# Nanobody design against a Glomeraceae Crinkler effector domain

The target is a Crinkler effector protein N-terminal domain-containing protein from Glomeraceae.

Target sequence: MSNIAPTGALWCIIRENRSIFKITIGADNDLIDLRNVIKNVKPNYFANVDADELILWRTNVASNILRNKETAIEPYLNEKLEDPADTVGNTFQNVVGNNIRVIVGVPVTDFS

Starting nanobody, numbered sequentially along the chain: EVQLVESGGGLVQAGGSLRLSCAASGFTISSSSATWYRQAPGKEREWVAAIAYRGRIFYADSVKGRFTISRDNSKNTVYLQMNSLKPEDTAVYYCNVNGRVAPNVFEKYWGQGTQVTVSS

All structures and binding changes here are computed predictions, and none has been measured.

## The CDR2 and CDR3 loops

The first step is I51->F in the binder's CDR2, where the isoleucine only grazes target A85. With I51->F, the binder is predicted to hold the target about as firmly as the starting design does. The phenylalanine is just as marginal to A85, so its extra bulk apparently finds nothing to work with. The starting design remains the running best.

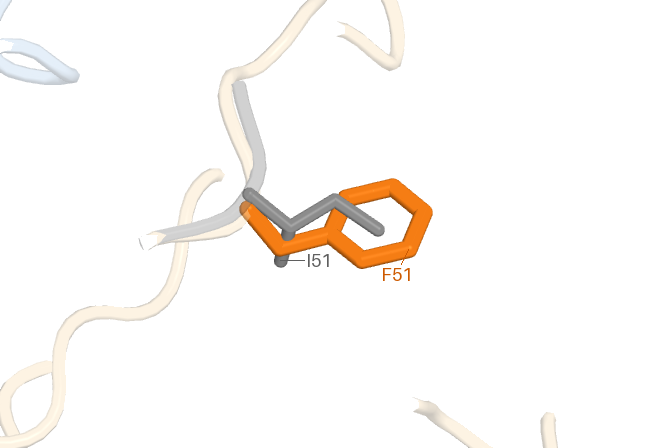
I51->F, with the old side chain in gray and the new one in orange; target residues would be blue, but none is close enough to be drawn. Here and below, any dashes link polar atoms that lie close in one sampled model; the text counts only contacts that most of the models share.

The next step pairs Y53->D with R56->K, both in CDR2. Binder Y53 rests against target D28, and binder R56 forms salt bridges with target D30 and D33. This variant underperforms the running best in predicted binding and has no reliable pose. An aspartate beside D28 would put like charges together, and lysine may bridge two carboxylates less well than arginine's broad guanidinium group. Either could be responsible, and neither mutation is kept.

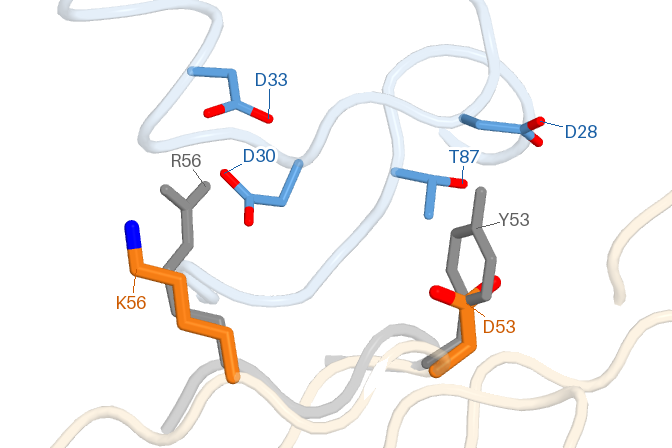
Y53->D and R56->K, overlaid on the earlier design's pose, with target D28, D30, D33 and T87.

F58->R in CDR2 comes together with R100->L in CDR3. Binder F58 lies against target I32, P84 and A85, while binder R100 makes a salt bridge with target D28. Once these mutations are made, binding is expected to decrease relative to the running best. The variant cannot be placed on the target with confidence. Plausibly, a charged side chain suits the nonpolar patch poorly and leucine leaves D28 without its partner, but the two effects cannot be separated. Both mutations are dropped.

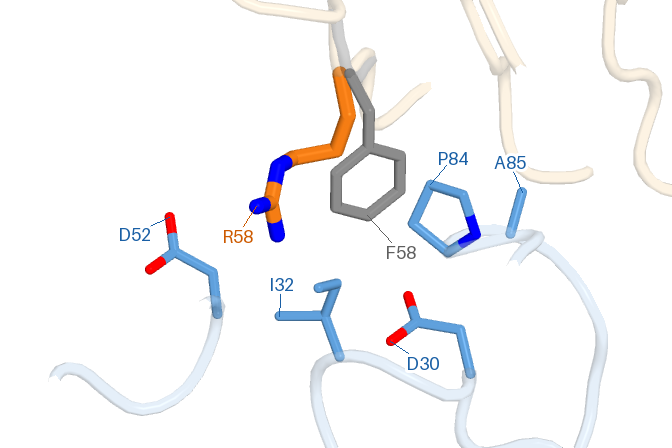
F58->R, overlaid on the earlier design's pose, with target D30, I32, D52, P84 and A85.

E107->Q removes a negative charge from a CDR3 residue that only brushes target N90. Predicted binding after E107->Q is about the same. The glutamine brushes N90 too, and the position seems too peripheral for its charge to matter. The running best keeps E107.

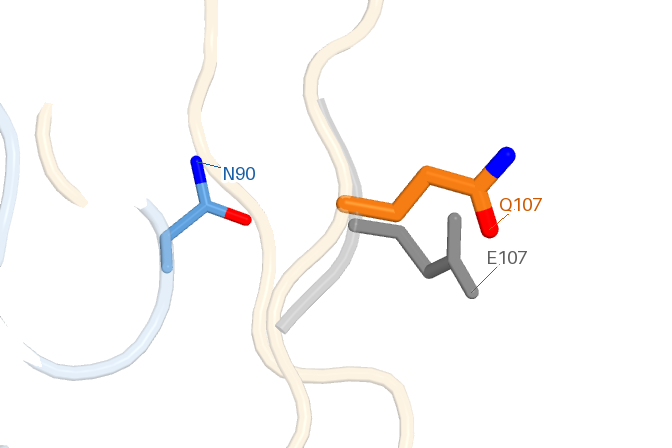
E107->Q beside target N90.

## CDR1 and the target loop around A85

S33->F alters a CDR1 serine that sits against target A85 and hydrogen-bonds to its backbone. With S33->F, the binder's modelled hold on the target loosens, and its placement becomes uncertain. Phenylalanine cannot make the hydrogen bond, and its ring is probably too large for a spot so close to the target's main chain. The serine stays.

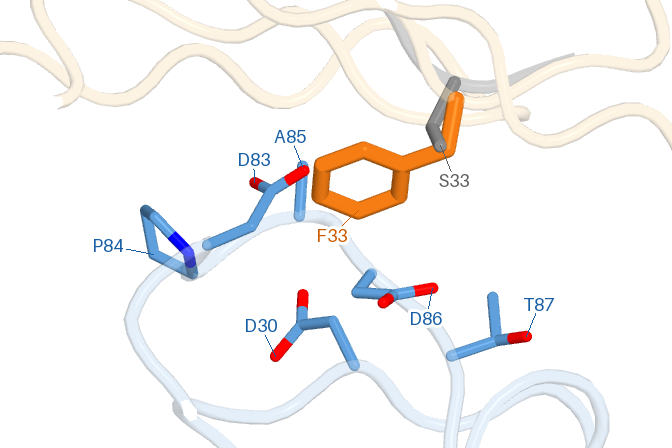
S33->F, overlaid on the earlier design's pose, with target D30 and the stretch from D83 to T87.

S33->M replaces the same serine, and its contacts with target A85, with a flexible, unbranched side chain. With this mutation, the binder is predicted to hold the target less firmly than the running best does. Again no trustworthy pose emerges. If crowding is the cause, flexibility does not make up for length, and the methionine is not kept.

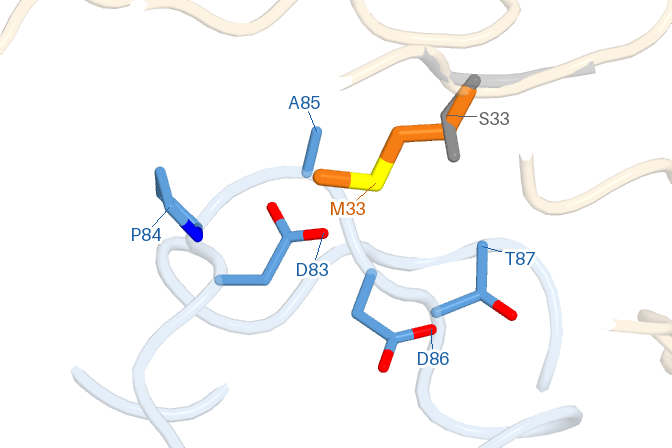
S33->M, overlaid on the earlier design's pose, with target residues D83 to T87.

The following step combines T35->W in CDR1 with R54->I in CDR2. Binder T35 packs against target D83 and hydrogen-bonds to it, whereas binder R54 makes only a glancing contact with target D28. The variant falls short of the running best in computed binding, with no dependable pose. A tryptophan could crowd D83 and displace the threonine's hydrogen bond, while isoleucine removes a positive charge near an acidic surface. Neither is tested alone, and both are discarded.

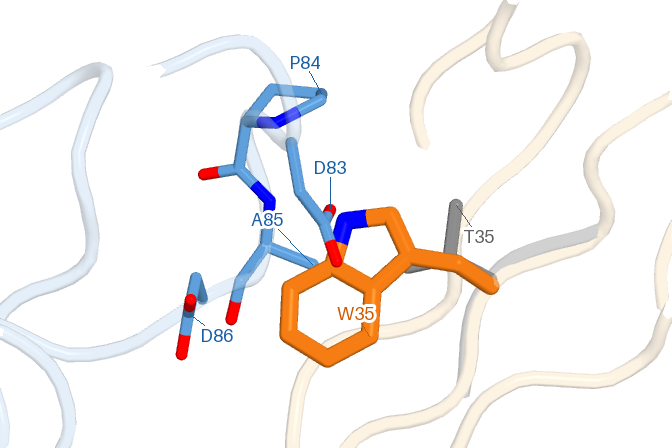
T35->W, overlaid on the earlier design's pose, with target D83, P84, A85 and D86.

## The loops facing target D28 and D86

Y53->L exchanges the CDR2 tyrosine lying against target D28 for a smaller aliphatic residue. With this variant, binding is expected to increase relative to the running best. The leucine still packs against D28, and the neighboring binder R54 gains a salt bridge with target D33. A compact, uncharged side chain may let the loop settle more comfortably while avoiding the repulsion an aspartate would bring. Y53->L is carried forward in the new running best.

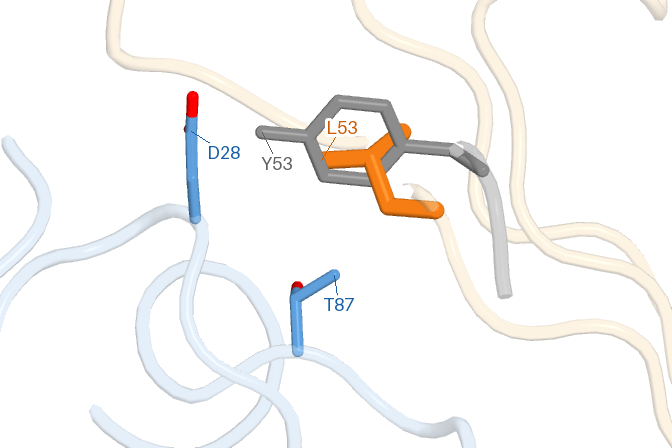
Y53->L with target D28 and T87.

S33->D and N104->D each add a negative charge. Binder S33 hydrogen-bonds to the backbone of target A85, and binder N104, in CDR3, lightly touches target N3, A5, T7 and A27. Predicted binding after these mutations is much weaker, and the pose is unreliable. A carboxylate at binder position 33 would lie near target D86, so repulsion is a reasonable guess, though N104->D may contribute. The running best is unchanged.

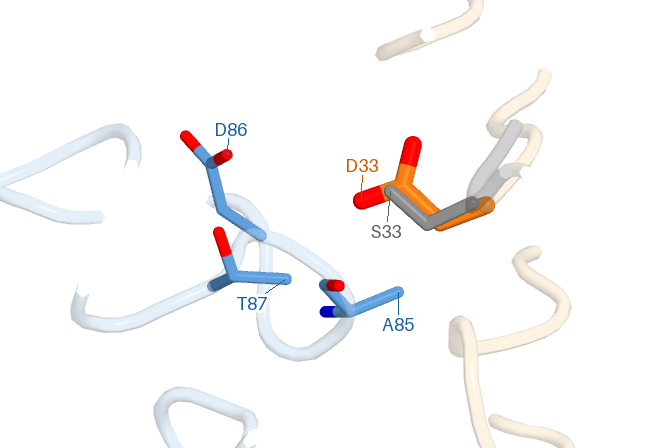
S33->D with target A85, D86 and T87.

S33->F returns, now with V105->L in CDR3. The binder's serine contacts target A85 as before, and its V105 rests on target N3. With this pair, the modelled hold on the target loosens sharply, and no clear pose is found. The result agrees with the earlier sign that position 33 has little room. The role of the leucine is unknown, since the running best has also changed since S33->F was tried alone. Neither mutation is kept.

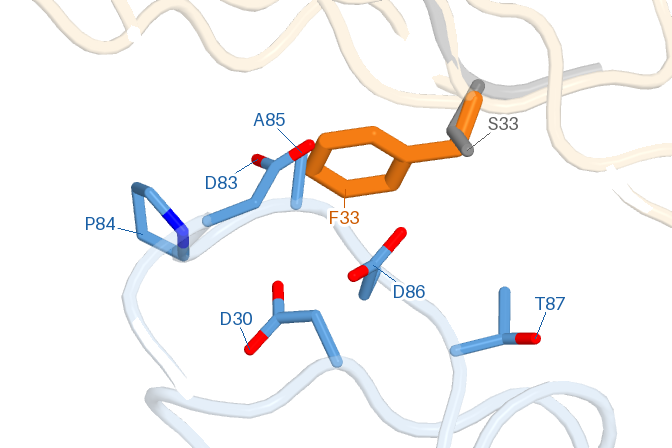
S33->F, overlaid on the earlier design's pose, with target D30 and residues D83 to T87.

A50->V in CDR2 is paired with K108->R in CDR3. Binder A50 sits at the edge of contact with target D83 and A85, and binder K108 forms a salt bridge with target D86. With these mutations, the binder is predicted to hold the target far less firmly, and it lacks a credible placement. Both substitutions look conservative, but both add bulk beside the same target loop, which may fit too closely to accept it. Which one matters is unresolved, and both are dropped.

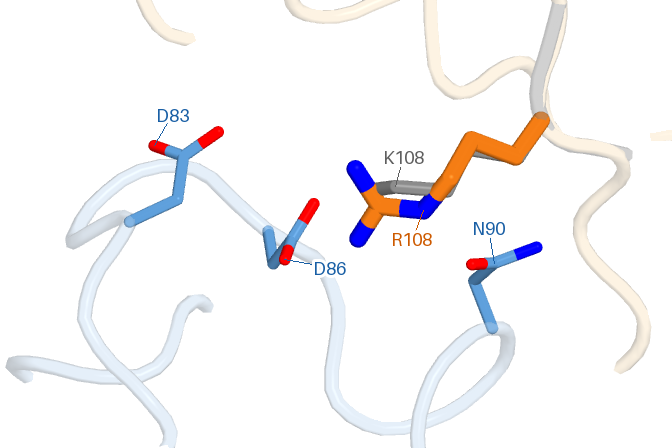
K108->R, overlaid on the earlier design's pose, with target D83, D86 and N90.

R100->Y changes only the CDR3 arginine that pairs with target D28. This variant greatly underperforms the running best in predicted binding, and its pose is uncertain. Tyrosine offers size and a hydroxyl group but no positive charge, which suggests that the salt bridge is an important anchor. The arginine stays.

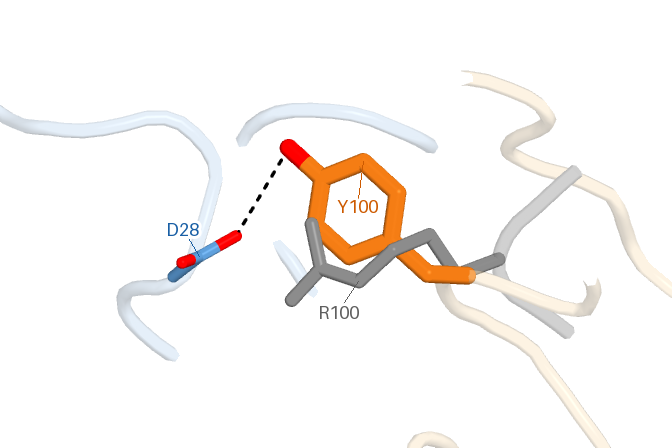
R100->Y beside target D28.

## CDR2 and the surface around target D30

F58->Y adds a hydroxyl to the binder ring that covers target I32, P84 and A85. Once F58->Y is included, binding is expected to rise above that of the running best. The tyrosine keeps the packing against I32 and P84, and now also touches and hydrogen-bonds to target D30. The salt bridge from binder R54 to target D33 disappears, so that bridge is evidently dispensable. The gain probably comes from one side chain serving both a nonpolar patch and its acidic border. F58->Y joins Y53->L in the running best.

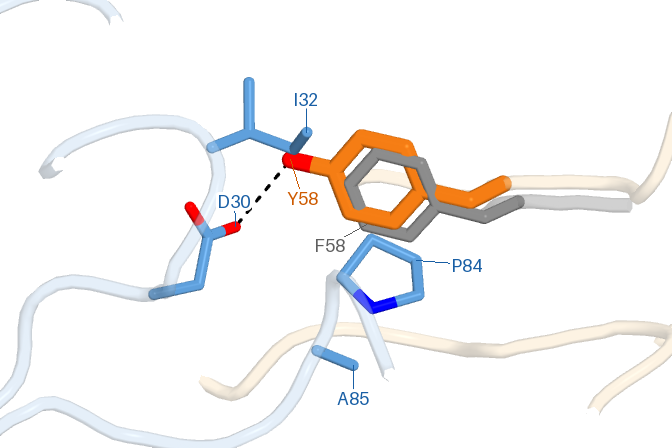
F58->Y with target D30, I32, P84 and A85.

Y58->N and R100->Q put neutral amides at two contact positions. Binder Y58 hydrogen-bonds to target D30 and packs against D30, I32 and P84, while binder R100 pairs with target D28. Computed binding after these mutations is much weaker. The pose shifts, the asparagine retains only the contact with P84, and the glutamine finds no stable partner. Losing both the ring and the charge likely explains the drop, although their shares are unknown. Both mutations are discarded.

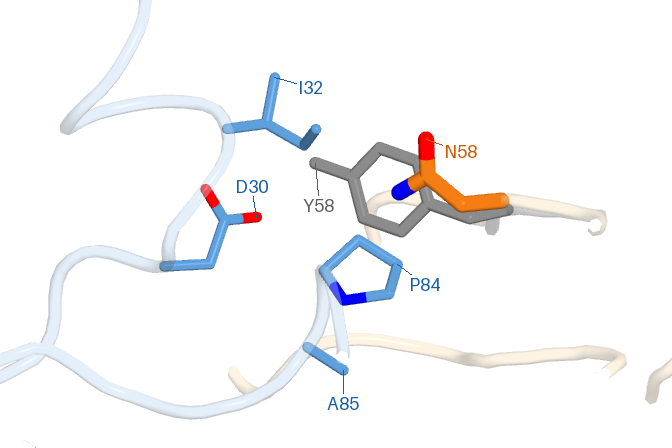
Y58->N with target D30, I32, P84 and A85.

A52->S adds a hydroxyl to a small CDR2 residue nestled against target D30 and A85. With A52->S, the binder's predicted hold on the target is essentially unchanged. The serine touches the same residues and gains no hydrogen bond to the target, so it seems simply to be tolerated. The running best keeps the alanine.

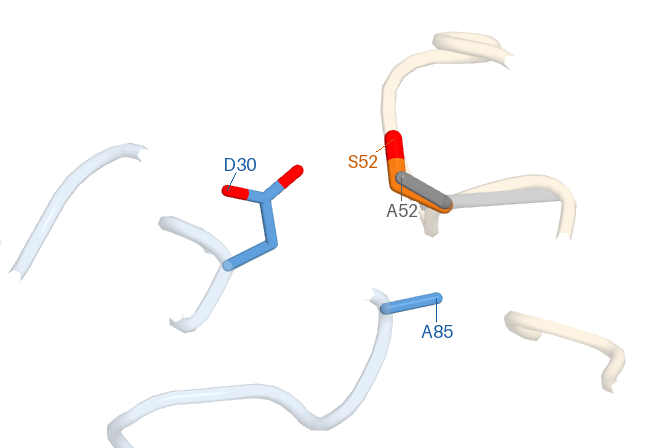
A52->S with target D30 and A85.

S33->A in CDR1 is combined with R54->K in CDR2. Binder S33 packs against target A85 and hydrogen-bonds to its backbone, and binder R54 just reaches target N3, D28 and N29. With these mutations, the binder is predicted to hold the target more firmly than the running best does. The alanine keeps the packing on A85 without the hydrogen bond, and the lysine remains marginal, near D28 and N29. In CDR3, binder N98 gains hydrogen bonds to the side chain and backbone of target T87, and binder F106 now packs against target A27.

The serine's hydrogen bond is therefore not essential, which points to size or charge as the likelier problem with the other replacements at position 33. CDR3 may be seating more closely, but neither mutation can be credited alone. Both are carried forward.

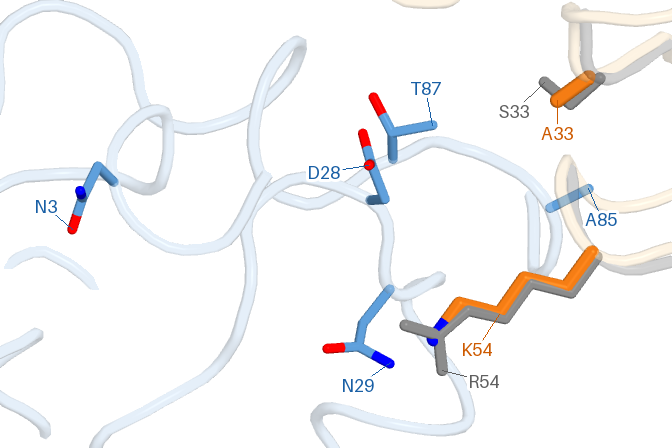
S33->A and R54->K with target N3, D28, N29, A85 and T87.

## The whole interface

The best design overall carries S33->A, Y53->L, R54->K and F58->Y. It is predicted to bind far better than the starting nanobody, with moderate confidence in the modelled interface.

Final sequence: EVQLVESGGGLVQAGGSLRLSCAASGFTISSSAATWYRQAPGKEREWVAAIALKGRIYYADSVKGRFTISRDNSKNTVYLQMNSLKPEDTAVYYCNVNGRVAPNVFEKYWGQGTQVTVSS

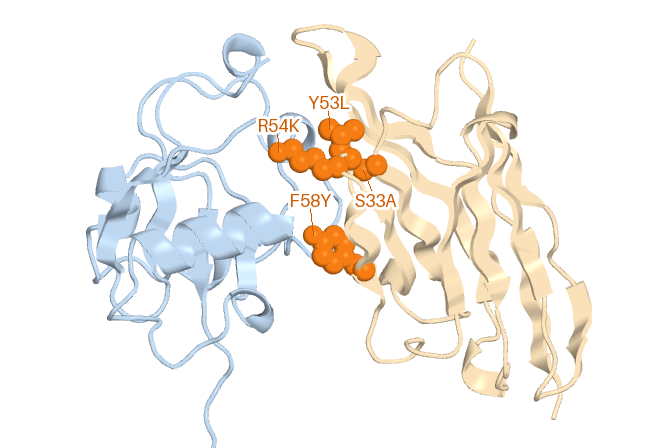
The final complex, with the target in pale blue, the binder in pale orange and the side chains that differ from the start as orange spheres.

The predictions favor a binder that meets this target's aspartates with positive charges. Binder R100 pairs with target D28, R56 with D33, and K108 with D86. The evidence is clearest for R100, the only one changed alone, but the variants that swap lysine and arginine at the other two positions also fare worse.

Along the target's E82 to T87 loop, the predictions favor a close fit. Binder position 33 suits a small, uncharged residue against A85, and position 52 accepts alanine or serine. Binder T35 and Y37 hydrogen-bond to target D83, W47 to the backbone of E82, and N98 to D86 and T87, while F106 covers A27, G89 and N90. Of these, only T35 is ever varied.

In CDR2, the favored residues are a tyrosine at 58, which covers target I32 and P84 while hydrogen-bonding to D30, and a leucine at 53 against D28. The changes tried at binder positions 51 and 107 make little difference. The predictions argue against bulk at position 33 and against losing the charge at 100. Less directly, they also discourage larger residues at 35 and 50, losing the ring at 58, and new negative charges facing this acidic surface.